Minibinder variants against a Comamonas thioesterase

The starting design was a helical minibinder of 94 residues, and modelling found no reliable placement for it on its target, a thioesterase from Comamonas. All structures and outcomes here were computed, with none measured by experiment.

Target sequence: MARIQFADFDDAVFATRLVCPAPLHPGAHTDNVQLLQLASQARMQFFAQWRWRESDVAGVRVFVGDQAVQYRAEAFPHQAVEVQMAVRDIAAKGFDLVWRLVDADSGTLLTLGKIGVVCVDPHSKRPCDLPEALRQRLQQLQPLLAEA

Starting design: SEIERLIAELERLMNDPNATAEEMQAVAEELTEAVAEEFKENPDGDSEEVFELVMMIFQMLQQLLAADTLDEESARNIAEALNWAVEWYLELQQ

Predicted starting complex, target first:
Amino acid sequence: MARIQFADFDDAVFATRLVCPAPLHPGAHTDNVQLLQLASQARMQFFAQWRWRESDVAGVRVFVGDQAVQYRAEAFPHQAVEVQMAVRDIAAKGFDLVWRLVDADSGTLLTLGKIGVVCVDPHSKRPCDLPEALRQRLQQLQPLLAEA
Amino acid sequence: SEIERLIAELERLMNDPNATAEEMQAVAEELTEAVAEEFKENPDGDSEEVFELVMMIFQMLQQLLAADTLDEESARNIAEALNWAVEWYLELQQ
């Protein structure tokens, strides 16, 4: 059975410190759906750095068109983590956000993911071109400096 | 306004090297309660998405507190994010 494979990365352009949520059941590990919620929160903050809501990014909506995830190690409720993101494959109507979830203290890699972002015209409800303002912001992002 | 006063107080604590996580948590709680009350009385579609972000940031603070893992660095980081989100919320309410 083939597994989803994609490379880790060291050129993050955005990072945010988060906490794994309360367990769904007493004693449970952090569930895989809960980890995706952390990635969604980080994605909201990614656009928020330019004061964009995902419902209005320079006049268009952004949607998750696809997502792939590879779980590398367990995460636990209340664990302090960091979501780090990089931009890949900027295209006419979308781009990819690759992300890594790491333990905030040790830097241990917990999860790798990729979010396919699609721009949608809010009136026609159809995929549309990236606004020039969005394209420019993505192209101007610089890798964060390593501080560990 | 009360919200603006609390933003300023939280900013003062973030920049005070002697401020404790407990002091920042107390002001962050008051600030979040004030924003929640204001949104409840003046609901607005444009600001709702940012209000949800404010609540998610505060929930993170509460989770660290409940786990007894809230330290001054985490409290400052969360307080900074909270103030930033509340300021954005206020801009959309105008």
């Amino acid at each position: 059975m083939a597994r989803i494979q994609f490379a880790d990365f060291d050129d993050a352009v955005f990072a945010t410190r988060l906490v794994c949520p309360a367990p769904l059941h007493p004693g449970a590990h952090t569930d895989n759906v809960q980890l995706l919620q952390l990635a969604s929160q980080a994605r909201m903050q990614f656009f928020a750095q330019w004061r964009w809501r995902e419902s209005d990014v320079a006049g268009v909506r952004v949607f998750v068109g696809d997502q792939a995830v590879q779980y590398r190690a367990e995460a636990f409720p209340h664990q302090a983590v960091e979501v780090q993101m990089a931009v890949r494959d900027i295209a006419a109507k979308g781009f990819d956000l690759v992300w890594r979830l790491v333990d905030a203290d040790s830097g241990t890699l917990l999860t790798l993911g990729k979010i396919g972002v699609v721009c949608v015209d809010p009136h026609s409800k159809r995929p549309c071109d990236l606004p020039e303002a969005l394209r420019q912001r993505l192209q101007q992002l610089q890798p964060l400096l390593a501080e560990a | 306004s009360e919200i603006e006063r609390l933003i300023a107080e939280l900013e003062r604590l973030m920049n005070d090297p002697n401020a404790t996580a407990e002091e920042m948590q107390a002001v962050a709680e008051e600030l979040t309660e004030a924003v929640a009350e204001e949104f409840k009385e003046n609901p607005d579609g444009d600001s709702e998405e940012v209000f949800e972000l404010v609540m998610m940031i505060f929930q993170m603070l509460q989770q660290l507190l409940a786990a007894d893992t809230l330290d001054e660095e985490s409290a400052r980081n969360i307080a900074e994010a909270l103030n930033w989100a509340v300021e954005w919320y206020l801009e959309l309410q105008q």

Variant 1. Methionine 60, in the binder's third helix, was changed to glutamine. Without a settled starting pose, the methionine's partners were unknown. The substitution left the predicted hold on the target tighter, and this variant became the working design. Gln60 rested against target Leu18, in a strand, where an amide may have suited the backbone's polar groups better than methionine did.

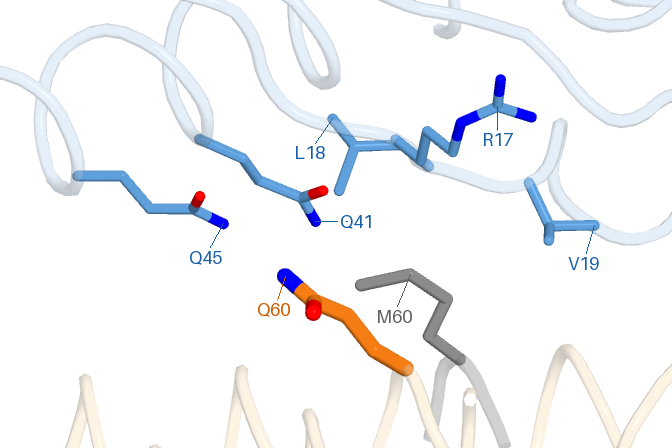
Methionine 60 to glutamine, with the old side chain in gray, the new one in orange, and target Arg17, Leu18, Val19, Gln41 and Gln45 in blue. The close-ups each come from a single predicted structure, whose polar contacts are dashed; the description keeps to bonds found in a majority of the models.

Variant 2. Glutamine 60, which lay against target Leu18, was changed to glutamate. The variant was predicted to bind less strongly than the working design. It could not be placed reliably. Glutamate has nearly the same shape, so the added charge or the lost hydrogen-bond donor was the likely cause.

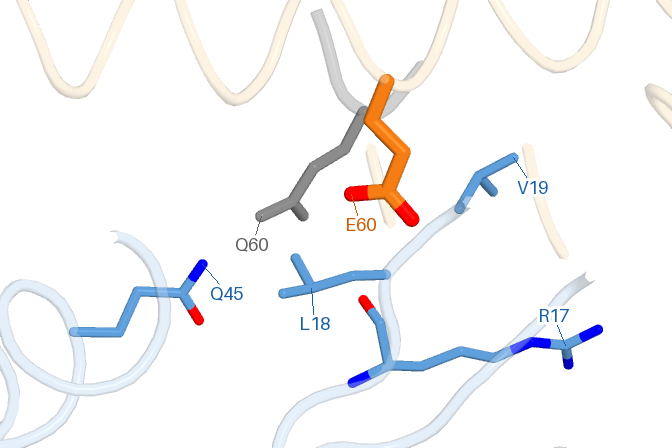
Glutamine 60 to glutamate, with target Arg17, Leu18, Val19 and Gln45.

Variant 3. Glutamate 49, in the third helix, was changed to alanine. It had contacted target Arg53 and Ser55, hydrogen bonding to the serine's side chain and backbone. The computed expectation was that this greatly weakened binding. No dependable pose remained, suggesting that the carboxylate had anchored the binder to this target loop in a way a methyl group could not.

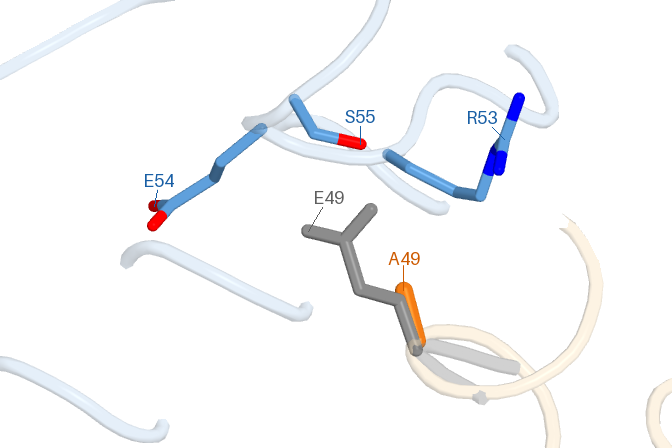
Glutamate 49 to alanine, laid onto the earlier design's pose, with target Arg53, Glu54 and Ser55.

Variant 4. Glutamate 87, a fourth-helix residue that grazed target Arg51, was changed to arginine. In the model, the variant seemed to bind less strongly than the working design. Arg87 found no lasting partner, binder Asp46 lost its salt bridge to target Arg53, and binder Glu49 stopped packing against target Ser55. New hydrogen bonds from binder Glu49 and Gln60 to the backbones of target Glu54 and Arg17 did not compensate. The target's arginine-bearing loop probably repelled the added positive charge.

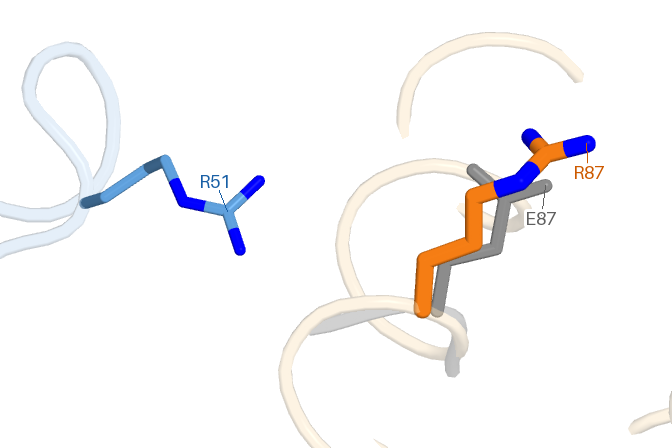
Glutamate 87 to arginine, with target Arg51.

Variant 5. Glutamate 49 was changed to glycine, and glutamate 91, in the fourth helix, to lysine. The first had engaged target Arg53 and Ser55, and the second had formed a salt bridge with target Arg51. Grafting both onto the working design sharply loosened its predicted grip, and the pose became uncertain. Glycine removed the carboxylate and may have destabilized the helix, while lysine reversed a paired charge. Their effects were not separated.

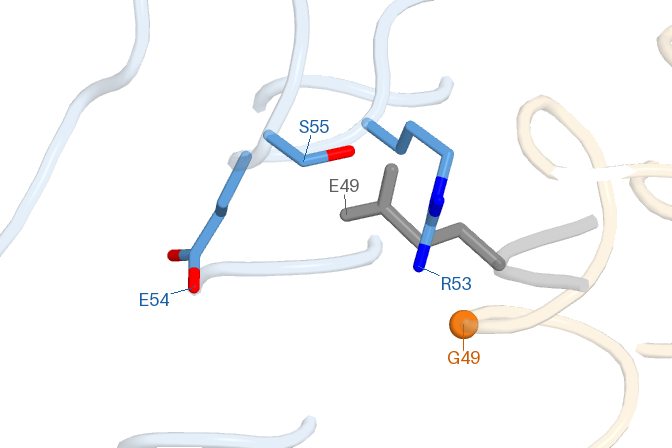
Glutamate 49 to glycine, with target Arg53, Glu54 and Ser55.

Variant 6. Glutamine 63, in the third helix, was changed to tryptophan, and tryptophan 88, in the fourth, to aspartate. Gln63 had touched target Val19, while Trp88 had lain across target Ala48, Arg51, Trp52 and Arg53. Relative to the working design, predicted affinity was greatly lowered. No convincing placement emerged. Loss of the broad ring at 88, crowding at 63, or both could have been responsible.

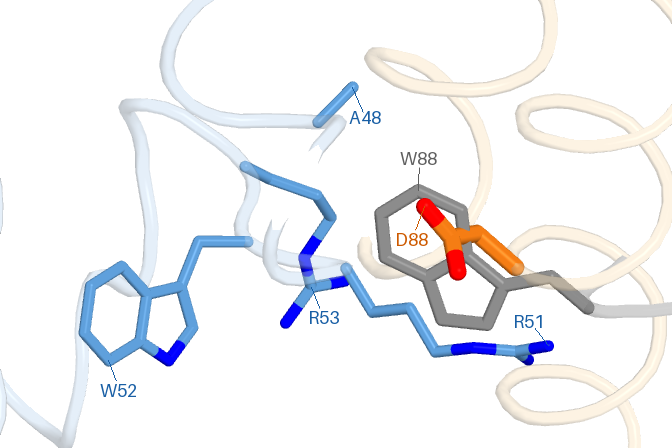
Tryptophan 88 to aspartate, with target Ala48, Arg51, Trp52 and Arg53.

Variant 7. Glutamine 63, beside target Val19, was changed to phenylalanine, and tryptophan 88, on the patch around target Trp52, to histidine. The pair left the modelled hold far looser than the working design's, with the pose unresolved. Histidine's ring may have been too small for the patch, but position 63 had again traded an amide for a bulky ring, so neither substitution could be blamed alone.

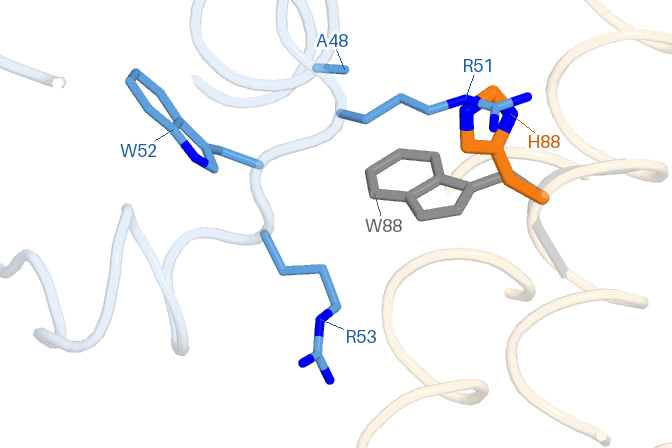
Tryptophan 88 to histidine, laid onto the earlier design's pose, with target Ala48, Arg51, Trp52 and Arg53.

Variant 8. Isoleucine 57, in the third helix, was changed to asparagine, and serine 74, in the fourth, to threonine. Neither had touched the target consistently. The variant was computed to bind more strongly than the working design, and both substitutions were kept. Thr74 packed against target Arg17 and hydrogen bonded to it, while Asn57 brushed target Gln41 and Gln45. Binder Glu49 lost its packing with target Ser55. Threonine's extra methyl or a more polar residue facing the glutamines may have helped.

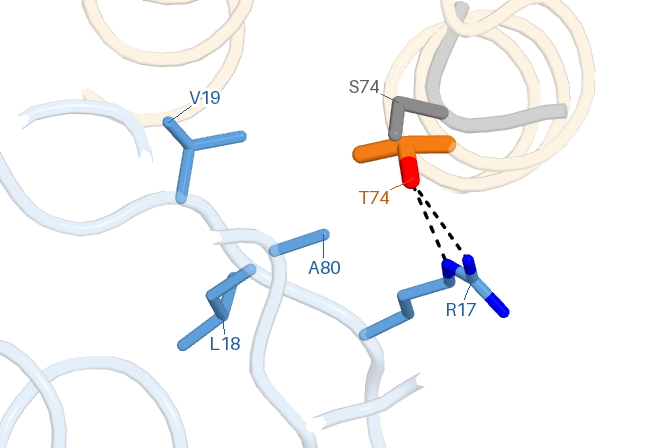
Serine 74 to threonine, with the old binder laid onto the new pose beside target Arg17, Leu18, Val19 and Ala80.

Variant 9. Asparagine 77, a fourth-helix residue that only just reached target Arg17, was changed to glutamine. This was expected to strengthen binding, and it was carried forward. Gln77 settled against Arg17, probably because its extra methylene extended its reach. Target Gln45 also gained packing from binder Leu53 and a hydrogen bond from binder Asn57.

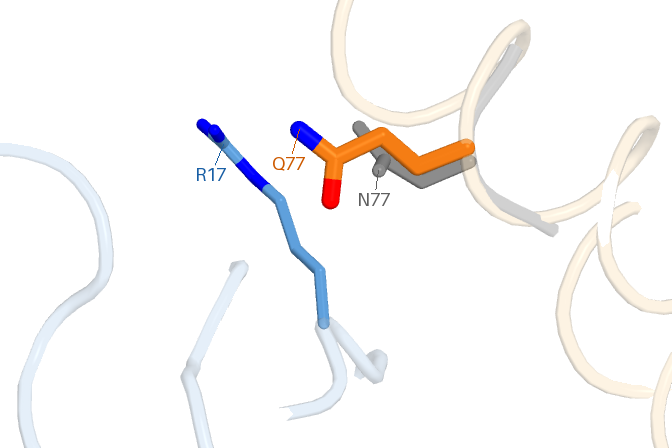
Asparagine 77 to glutamine, with target Arg17.

Variant 10. Alanine 67, in the third helix, was changed to proline, and aspartate 71, in the following loop, to asparagine. Ala67 had rested on target His78, and Asp71 had skimmed target Arg17 and Ala80. Predicted binding appeared weaker than the working design's. Pro67 kept no regular contact, Asn71 added only a faint one with target Asp105, and binder Asn57 lost its hydrogen bond to target Gln45. Proline may have distorted the helix, though it was not tested alone.

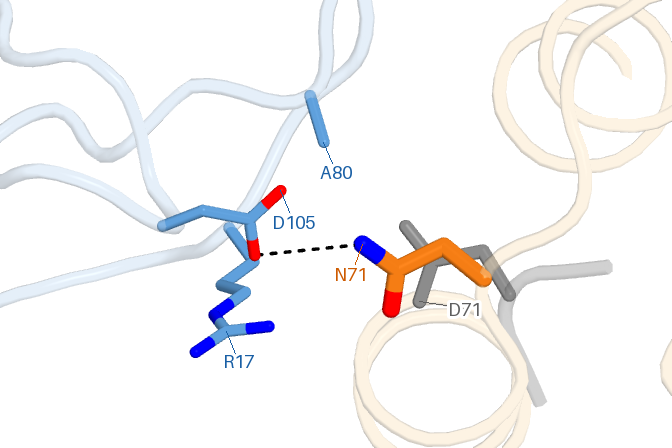
Aspartate 71 to asparagine, with target Arg17, Ala80 and Asp105.

Variant 11. Leucine 53, which packed from the third helix against target Met44 and Gln45, was changed to serine. Introducing it into the working design greatly loosened the computed grip. Ser53 made no persistent contact, and binder Asp71 came near the similarly charged target Asp105. Serine was probably too short and polar to cover the methionine.

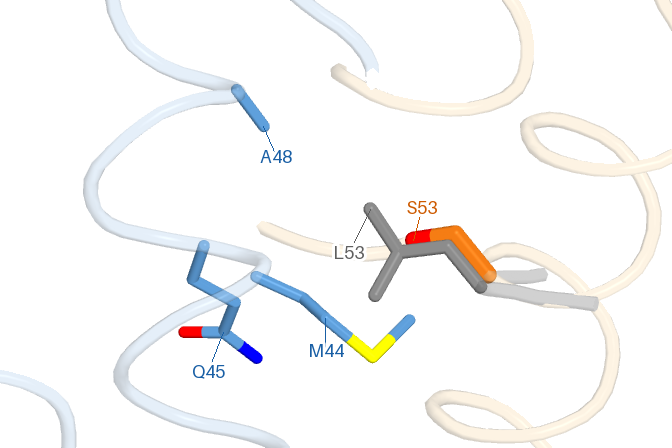
Leucine 53 to serine, with target Met44, Gln45 and Ala48.

Variant 12. Leucine 90, a fourth-helix residue with no regular target partner, was changed to methionine. Predicted affinity was neither appreciably raised nor lowered, and the working design kept leucine. Met90 also stayed off the target, which likely explained the tolerance. Elsewhere, binder Gln60 gained a hydrogen bond to target Gln41, and binder Asp71 approached target Asp105.

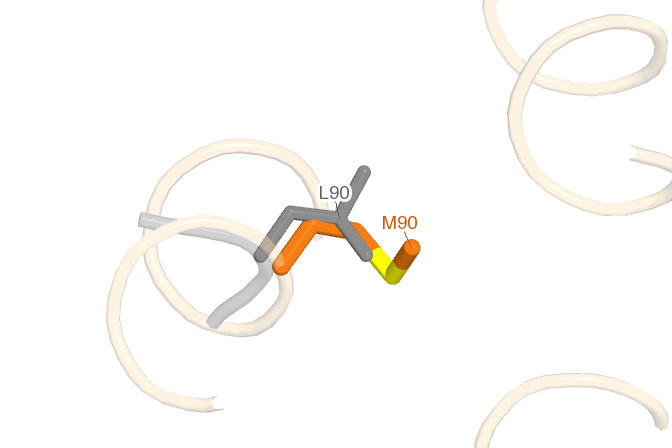
Leucine 90 to methionine, with no target residue near enough to draw.

Variant 13. Leucine 53, the partner of target Met44 and Gln45, was changed to proline. This left the predicted hold much looser than the working design's. The binder had no settled position. Proline may have kinked the helix, but the serine result suggested that losing leucine's packing was already costly.

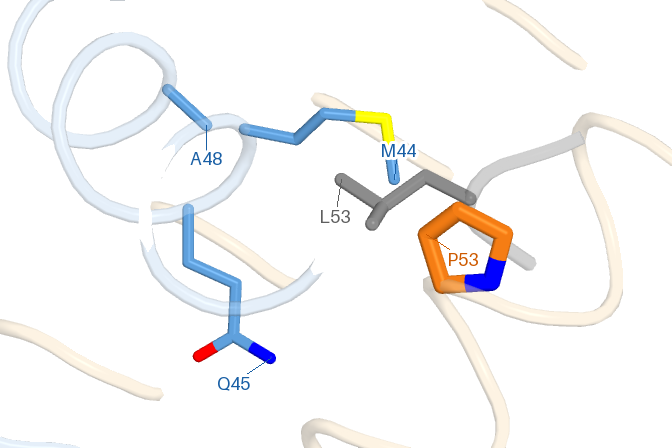
Leucine 53 to proline, with target Met44, Gln45 and Ala48.

Variant 14. Asparagine 57, hydrogen bonded to target Gln45, was changed to alanine. The variant was modelled as binding about as strongly as the working design, which retained asparagine. Ala57 grazed target Gln41, binder Leu53 lost its packing with target Gln45, and binder Gln60 gained packing and a hydrogen bond with Gln41. The asparagine's bond thus seemed replaceable.

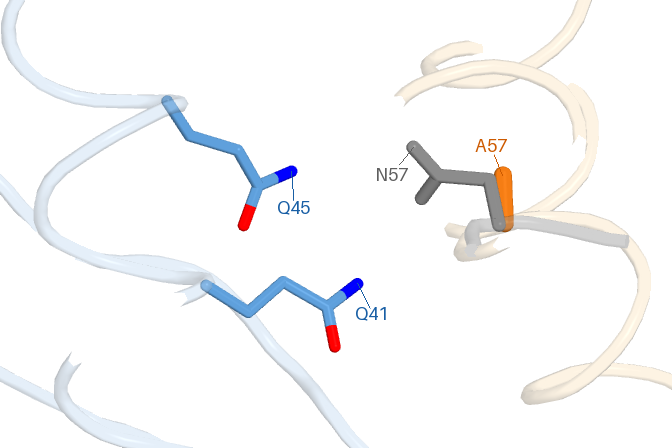
Asparagine 57 to alanine, with target Gln41 and Gln45.

Variant 15. Tryptophan 84, a fourth-helix residue lying against target Gln49 and Arg51, was changed to aspartate. The prediction was that this strengthened binding, and it was kept. Asp84 formed a salt bridge with Arg51, suggesting that charge pairing suited this spot better than aromatic bulk.

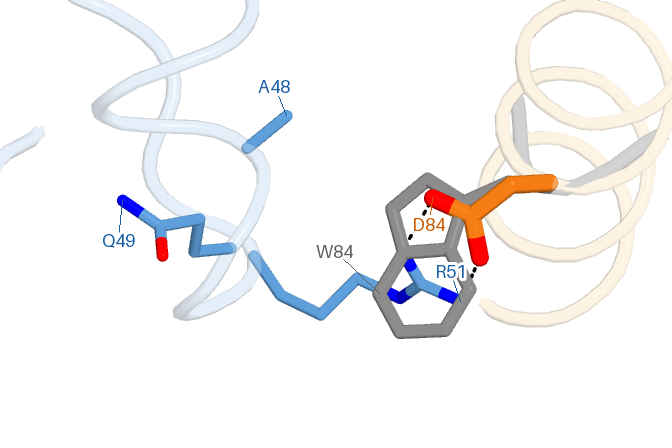
Tryptophan 84 to aspartate, with target Ala48, Gln49 and Arg51.

Variant 15 was the best design overall, with predicted binding far stronger than at the start. It carried Asn57, Gln60, Thr74, Gln77 and Asp84.

Final design: SEIERLIAELERLMNDPNATAEEMQAVAEELTEAVAEEFKENPDGDSEEVFELVMMNFQQLQQLLAADTLDEETARQIAEALNDAVEWYLELQQ

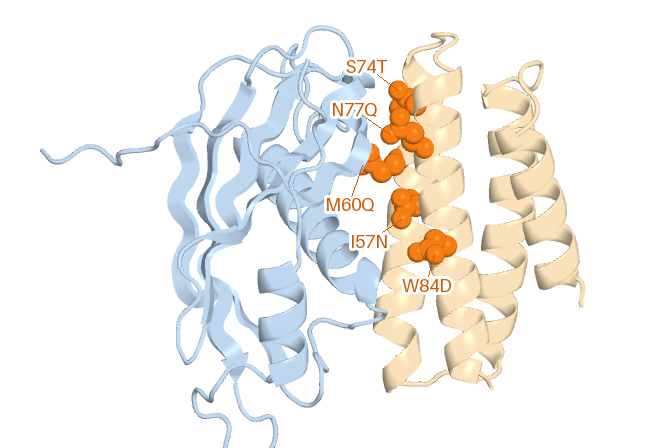
The final complex, with the target in pale blue, the binder in pale orange, and side chains that differ from the start as orange spheres.

The predictions favored acidic residues facing the target loop from Arg51 to Ser55. Binder Asp84 and Glu91 paired with target Arg51, binder Asp46 paired with target Arg53, and binder Glu49 hydrogen bonded to the loop's backbone and serine. They also favored substantial nonpolar side chains at two binder positions: leucine at 53, against target Met44, and probably tryptophan at 88, around target Trp52, although the latter was never varied alone.

Along the target stretch from Arg17 to Ala22, the models preferred neutral polar side chains that could also pack. Binder Gln60 and Gln63 hydrogen bonded to the backbone there, while binder Thr74 and Gln77 met target Arg17. Binder positions 57 and 90 tolerated alanine and methionine, respectively. The predictions argued against removing the carboxylate at 49, putting serine or proline at 53, or placing a negative charge at 60 or a positive one at 87. Less certainly, because these came in paired substitutions, they disfavored aromatic rings at 63, proline at 67 and lysine at 91.